Substitutions in a minibinder against the bacterial ribonuclease P protein

Target, the protein component of bacterial ribonuclease P: MSTARFDRRARLLDKSDFSALFERAERSADRYFAVLARPNGLGHPRLGLAISKRSAKLAVVRNGIKRVIRESFRVRQQLLGSNDFVVLGRPGIAGTANQAYFESLEGHWRRLVKRCARS

Starting design, a 71-residue minibinder: MNAVDYFFAFFENGEATKEFAEEADREFVKEILEMEDPGDKKILKLLRNAFREEYKRDGGEVDDSYDKLEQ

The site on the target was a largely nonpolar patch, made of strand residues such as A34, L36, A50 and L88 together with F18 and F22 from a helix. Basic residues bordered it, including R27, K53, R54, K66 and R90. Binder helices 1 and 3 covered the patch, while helix 2 and the loop after it met the target's S52 to R54 loop. All structures and binding changes here come from a prediction model's assessment of each interface, not from measurement.

The first variant changed N to D at position 2, and predicted affinity was essentially unchanged. In the binder's N-terminal loop, N2 had rested against target R54 and P91, whereas the aspartate touched only P91. Elsewhere, binder E31 lost a hydrogen bond to target S52 and binder M35 reached target I51. The new charge formed no salt bridge with the nearby arginines, which may be why it added nothing. The starting design remained the current lead.

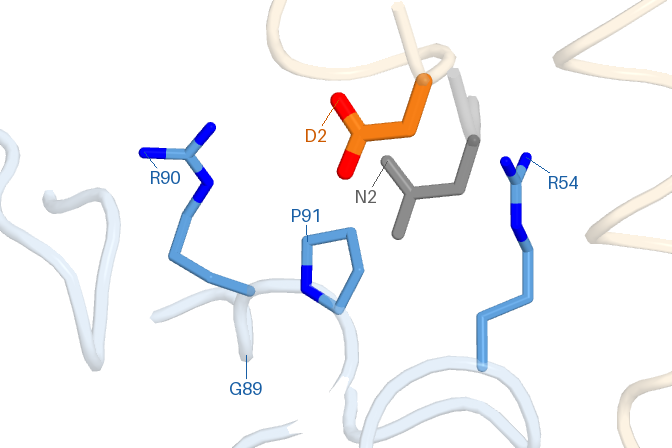
N to D at binder position 2, with the old side chain in gray, the new one in orange, and target R54, G89, R90 and P91 in blue. These views use one predicted model apiece and draw its polar contacts as dashes; the text counts only contacts that most of the models share.

Replacing D with K at position 5 lowered predicted affinity. D5, in binder helix 1, had made a salt bridge with target R90 and leaned on P91, but the lysine could not be placed reliably. Reversing the charge presumably turned attraction to R90 into repulsion, although the uncertain geometry leaves that unconfirmed. D5 was kept.

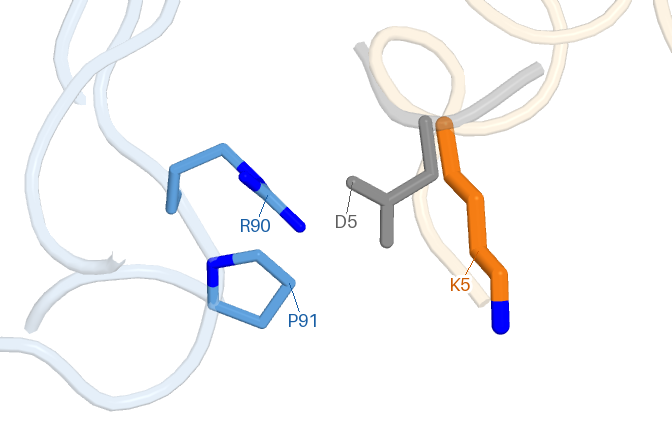
D to K at binder position 5, shown with target R90 and P91.

With N to S at position 2, predicted affinity was much higher. The serine stayed against target R54 and gave up the asparagine's contact with P91. Farther away, binder F11 gained target L36, and binder D40 lost its hydrogen bond to the backbone of target I51. These contacts do not explain so large a gain. Serine often caps the start of a helix, but so does aspartate, which had made no difference here, so being small and uncharged may have mattered too. This variant became the current lead.

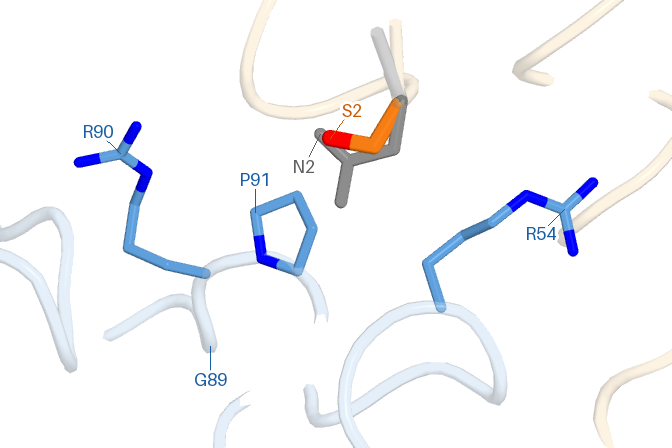
N to S at binder position 2, shown with target R54, G89, R90 and P91.

E to Q at position 27 was computed to be unfavorable. On binder helix 2, E27 had formed a salt bridge with target R54, which the glutamine only grazed. Several nonpolar contacts also rearranged, with binder F10 and F11 losing some of their packing. Since glutamine has nearly the shape of glutamate, the missing charge is the simplest explanation. The substitution was dropped.

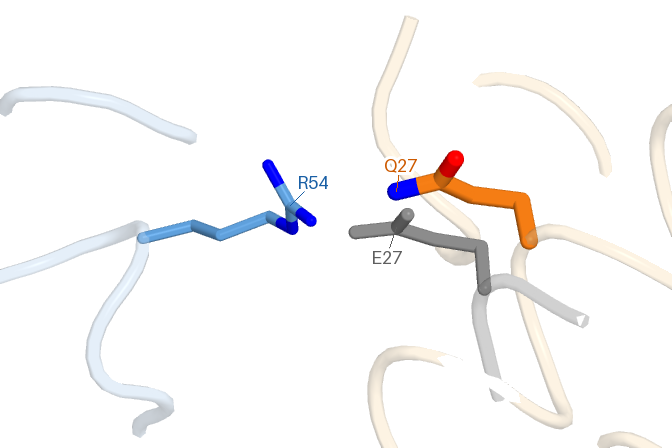
E to Q at binder position 27, shown with target R54.

Changing L to V at position 47 left predicted affinity about where it was. Both side chains reached from binder helix 3 to target F18 and L88, so the shorter one apparently still did the nonpolar job. Other contacts were traded: binder F10 and F11 lost some packing, while binder D40 recovered its hydrogen bond to target I51. The current lead retained L47.

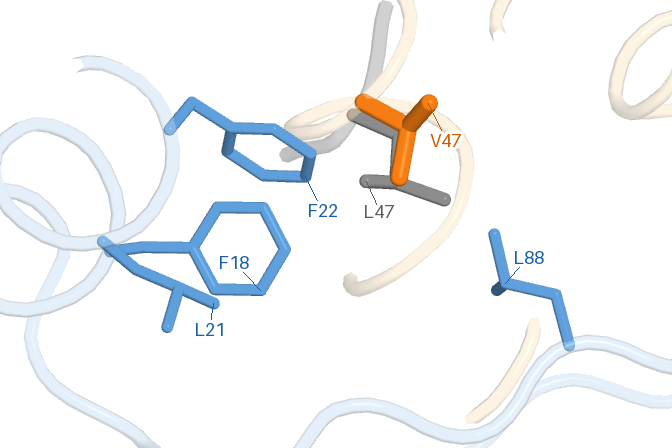
L to V at binder position 47, shown with target F18, L21, F22 and L88.

Predicted affinity fell with E to Q at position 34. This helix 2 glutamate had held the target in two ways, through a backbone hydrogen bond to K53 and a salt bridge with R54. Glutamine preserved only the hydrogen bond. Binder K30 also no longer sat close to the like-charged target R54, but any relief from that seemed too small to replace the salt bridge. E34 stayed.

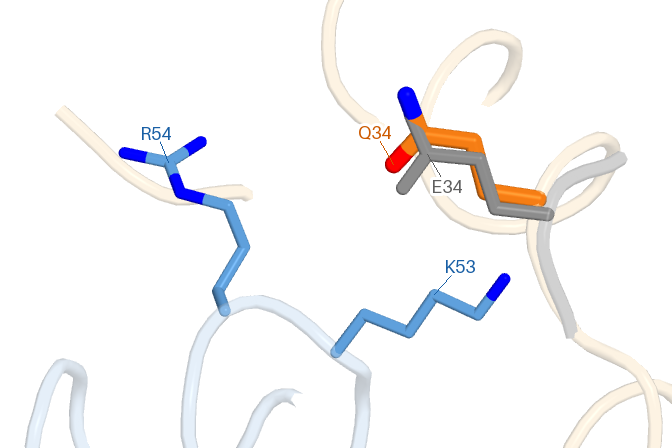
E to Q at binder position 34, shown with target K53 and R54.

E to W at position 34 was computed to be strongly unfavorable. The tryptophan kept the backbone hydrogen bond and lay against target K53, yet the salt bridge to R54 was again gone. Both replacements therefore pointed to a need for negative charge here. The larger penalty for tryptophan may reflect the added cost of a bulky ring in a charged setting, and it too was set aside.

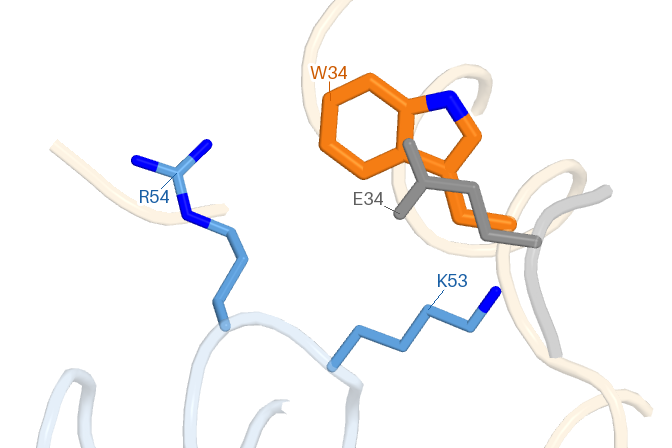
E to W at binder position 34, shown with target K53 and R54.

L to Y at position 44 gave a large rise in predicted affinity. From binder helix 3, the leucine had touched only target A50, while the tyrosine spanned A50 and S52. Alanine's small side chain leaves room above the strand, and a ring with a polar tip plausibly filled that space where the nonpolar patch meets the loop. Packing shifted elsewhere too, with gains for binder F8, E36 and L47 and losses for F10 and F11. The current lead now carried both S2 and Y44.

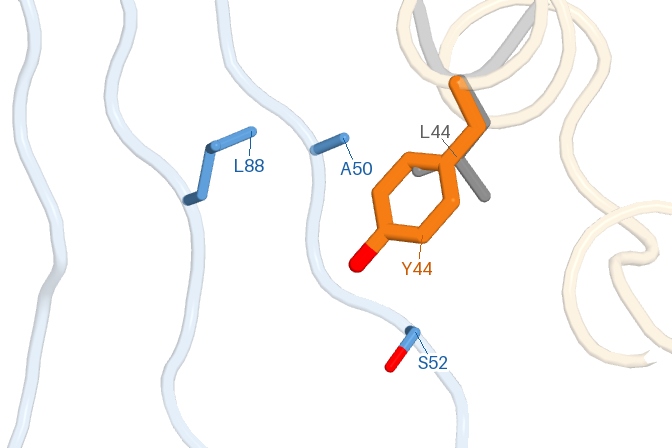
L to Y at binder position 44, shown with target A50, S52 and L88.

The next variant combined F to M at position 11 with E to D at position 36, and it was computed to be roughly neutral. In binder helix 1, F11 had contacted target R27, and the flexible methionine reached L36 as well. In the binder loop, the shorter D36 kept the salt bridges to target K53 and R62 but stopped packing against K53, as did binder E34. The changes may have offset each other, or each may have mattered little. The pair was not adopted.

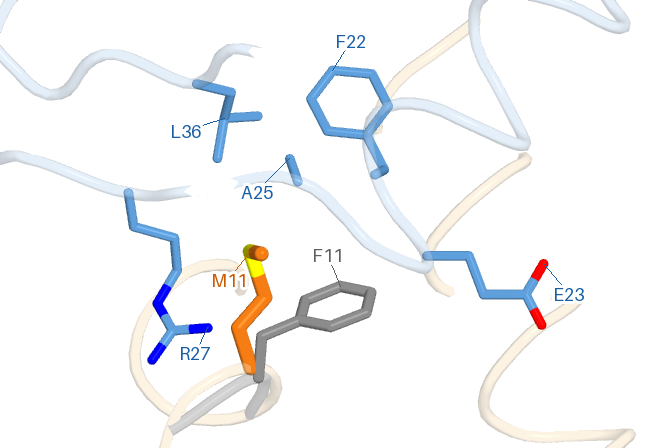
F to M at binder position 11, shown with target F22, E23, A25, R27 and L36.

After M to Q at position 35, predicted affinity was lower. Like the methionine, the glutamine in this binder loop lay against target S52, and it added a hydrogen bond to the backbone of K53. However, neighboring binder E34 lost both its backbone hydrogen bond and its packing with K53. The new bond thus seems to have displaced a more useful interaction, and a regained bond from binder D40 to target I51 did not make up the difference. M35 was retained.

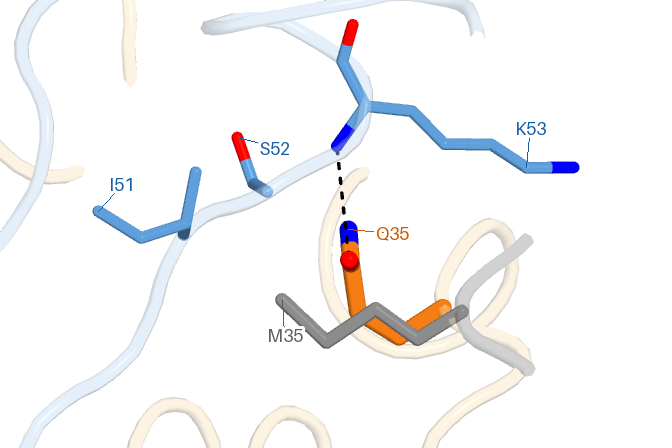
M to Q at binder position 35, shown with target I51, S52 and K53.

Pairing F to M at position 11 with D to Q at position 58 was computed to be favorable. Where F11 had touched only target R27, M11 contacted F22, R27 and L36. Position 58, in binder helix 3, had no consistent contact with the target before or after. Binder F10 gained target F22 and binder D40 bonded to the backbone of target I51, while binder F7, L47 and A50 each lost some packing. Methionine's wider reach is a tempting explanation, but it was never tested alone and its earlier pairing had been neutral, so the credit belongs to the pair. Both substitutions entered the current lead.

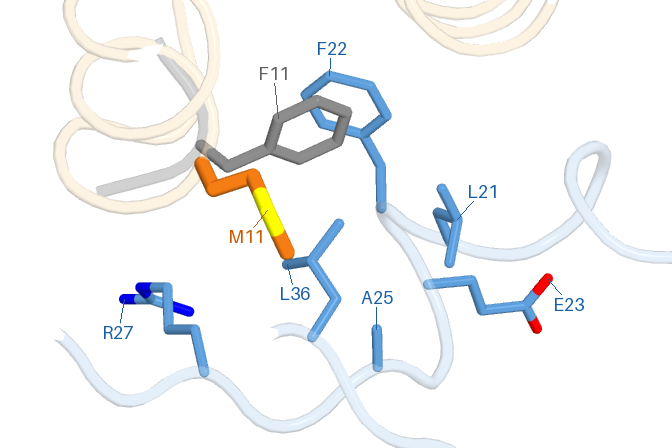
F to M at binder position 11, shown with target L21, F22, E23, A25, R27 and L36.

E to K at position 15 made no appreciable difference to predicted affinity. Neither side chain at this binder loop position engaged the target steadily. Unlike the charge reversal at position 5, this one had no salt bridge across the interface to break, which probably explains the tolerance. It was not carried forward.

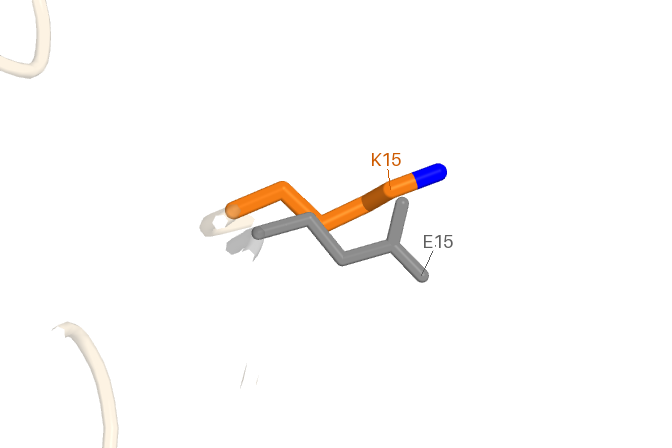
E to K at binder position 15, with no target residue near enough to be drawn.

For E to R at position 12, predicted affinity held about level. E12, in binder helix 1, had formed a salt bridge with target R27, and the arginine made only glancing contact with it. That bridge apparently contributed little, perhaps because water competes well for such charges at the edge of an interface. The current lead was unchanged.

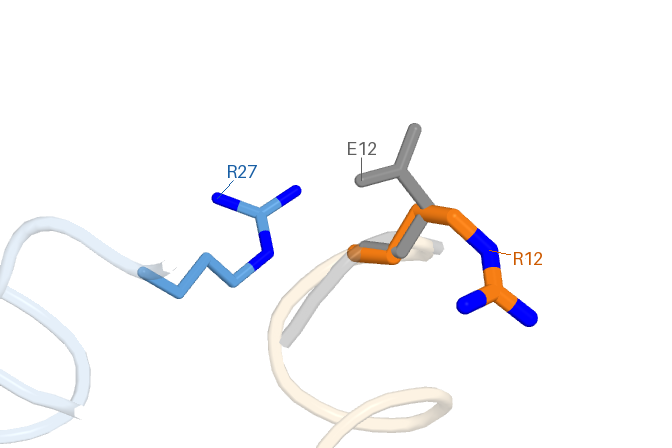
E to R at binder position 12, shown with target R27.

A variant with F to M at position 10 and D to L at position 40 had lower predicted affinity. In binder helix 1, F10 had rested on target F22, whereas M10 found no lasting contact. In binder helix 3, D40 had touched target A50, hydrogen bonded to the backbone of I51 and formed a salt bridge with K66. Leucine lay against target A50 and S52 but could make neither polar interaction. The binder also shifted on the target, and its M11 and E34 lost contacts. Either substitution could have been responsible, and neither was kept.

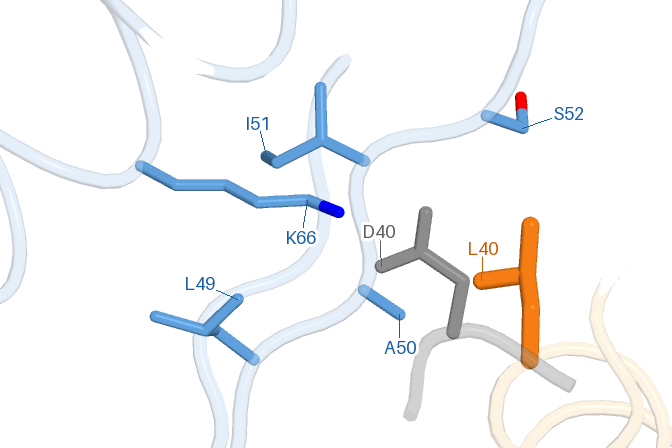
D to L at binder position 40, shown with target L49, A50, I51, S52 and K66.

V to L at position 4 was computed to be unfavorable. Both residues sat against target L88 from binder helix 1, and binder F8 now touched L88 too, but the salt bridge between binder D5 and target R90 disappeared. The longer side chain may have nudged the helix enough to break that pair, a reading consistent with the result at position 5. V4 remained.

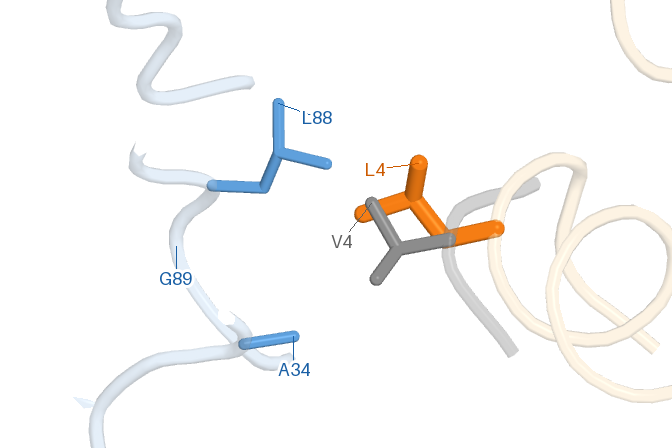
V to L at binder position 4, shown with target A34, L88 and G89.

On its own, E to D at position 36 left predicted affinity much the same. Binder E36 had packed against target K53 and formed salt bridges with K53 and R62, while the aspartate scarcely reached either. Aspartate had kept those bridges in the earlier paired variant, also with a neutral result, so their exact geometry seemed to matter little. The current lead kept E36.

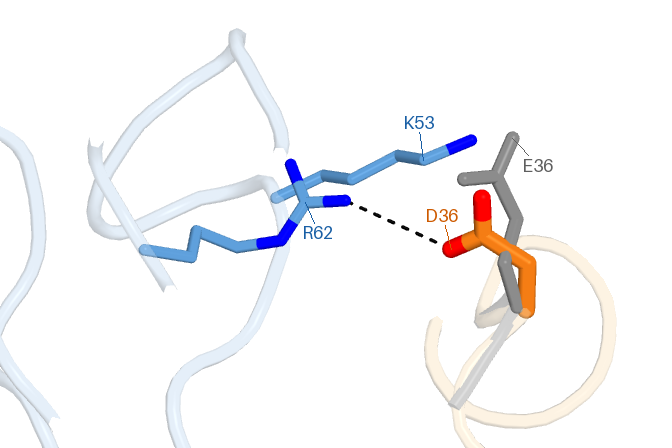
E to D at binder position 36, shown with target K53 and R62.

The best design overall carried N to S at position 2, F to M at position 11, L to Y at position 44 and D to Q at position 58. Its predicted affinity was much higher than that of the starting design, and its interface was modelled with confidence.

Final design: MSAVDYFFAFMENGEATKEFAEEADREFVKEILEMEDPGDKKIYKLLRNAFREEYKRQGGEVDDSYDKLEQ

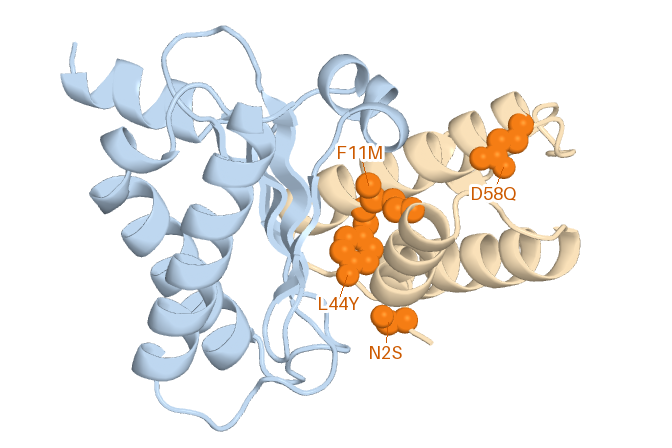
The final complex, with the target in pale blue, the binder in pale orange and the side chains that differ from the start as orange spheres.

For this target, the predictions favored a nonpolar face bordered by well-placed acidic residues. On binder helix 1, V4, F7, F8, F10 and M11 covered the area around target F22, L36 and L88. On binder helix 3, I43, Y44, L46 and L47 covered the area around target F18 and A50. The clearest predicted gains came from tyrosine at binder position 44 and serine at position 2, with a further gain from M11 and Q58 together. Along the border, the predictions favored binder E27 and E34 facing target R54 and binder D5 facing target R90. They also supported keeping binder F10 and D40, though these were only changed together.

The changes to avoid, by the same predictions, were removing the charge at binder position 27 or 34, above all with a bulky ring at 34, reversing the charge at 5, lengthening V4 to leucine and replacing M35 with glutamine. Binder positions 12, 15, 36 and 47 tolerated the substitutions tried, with no predicted benefit.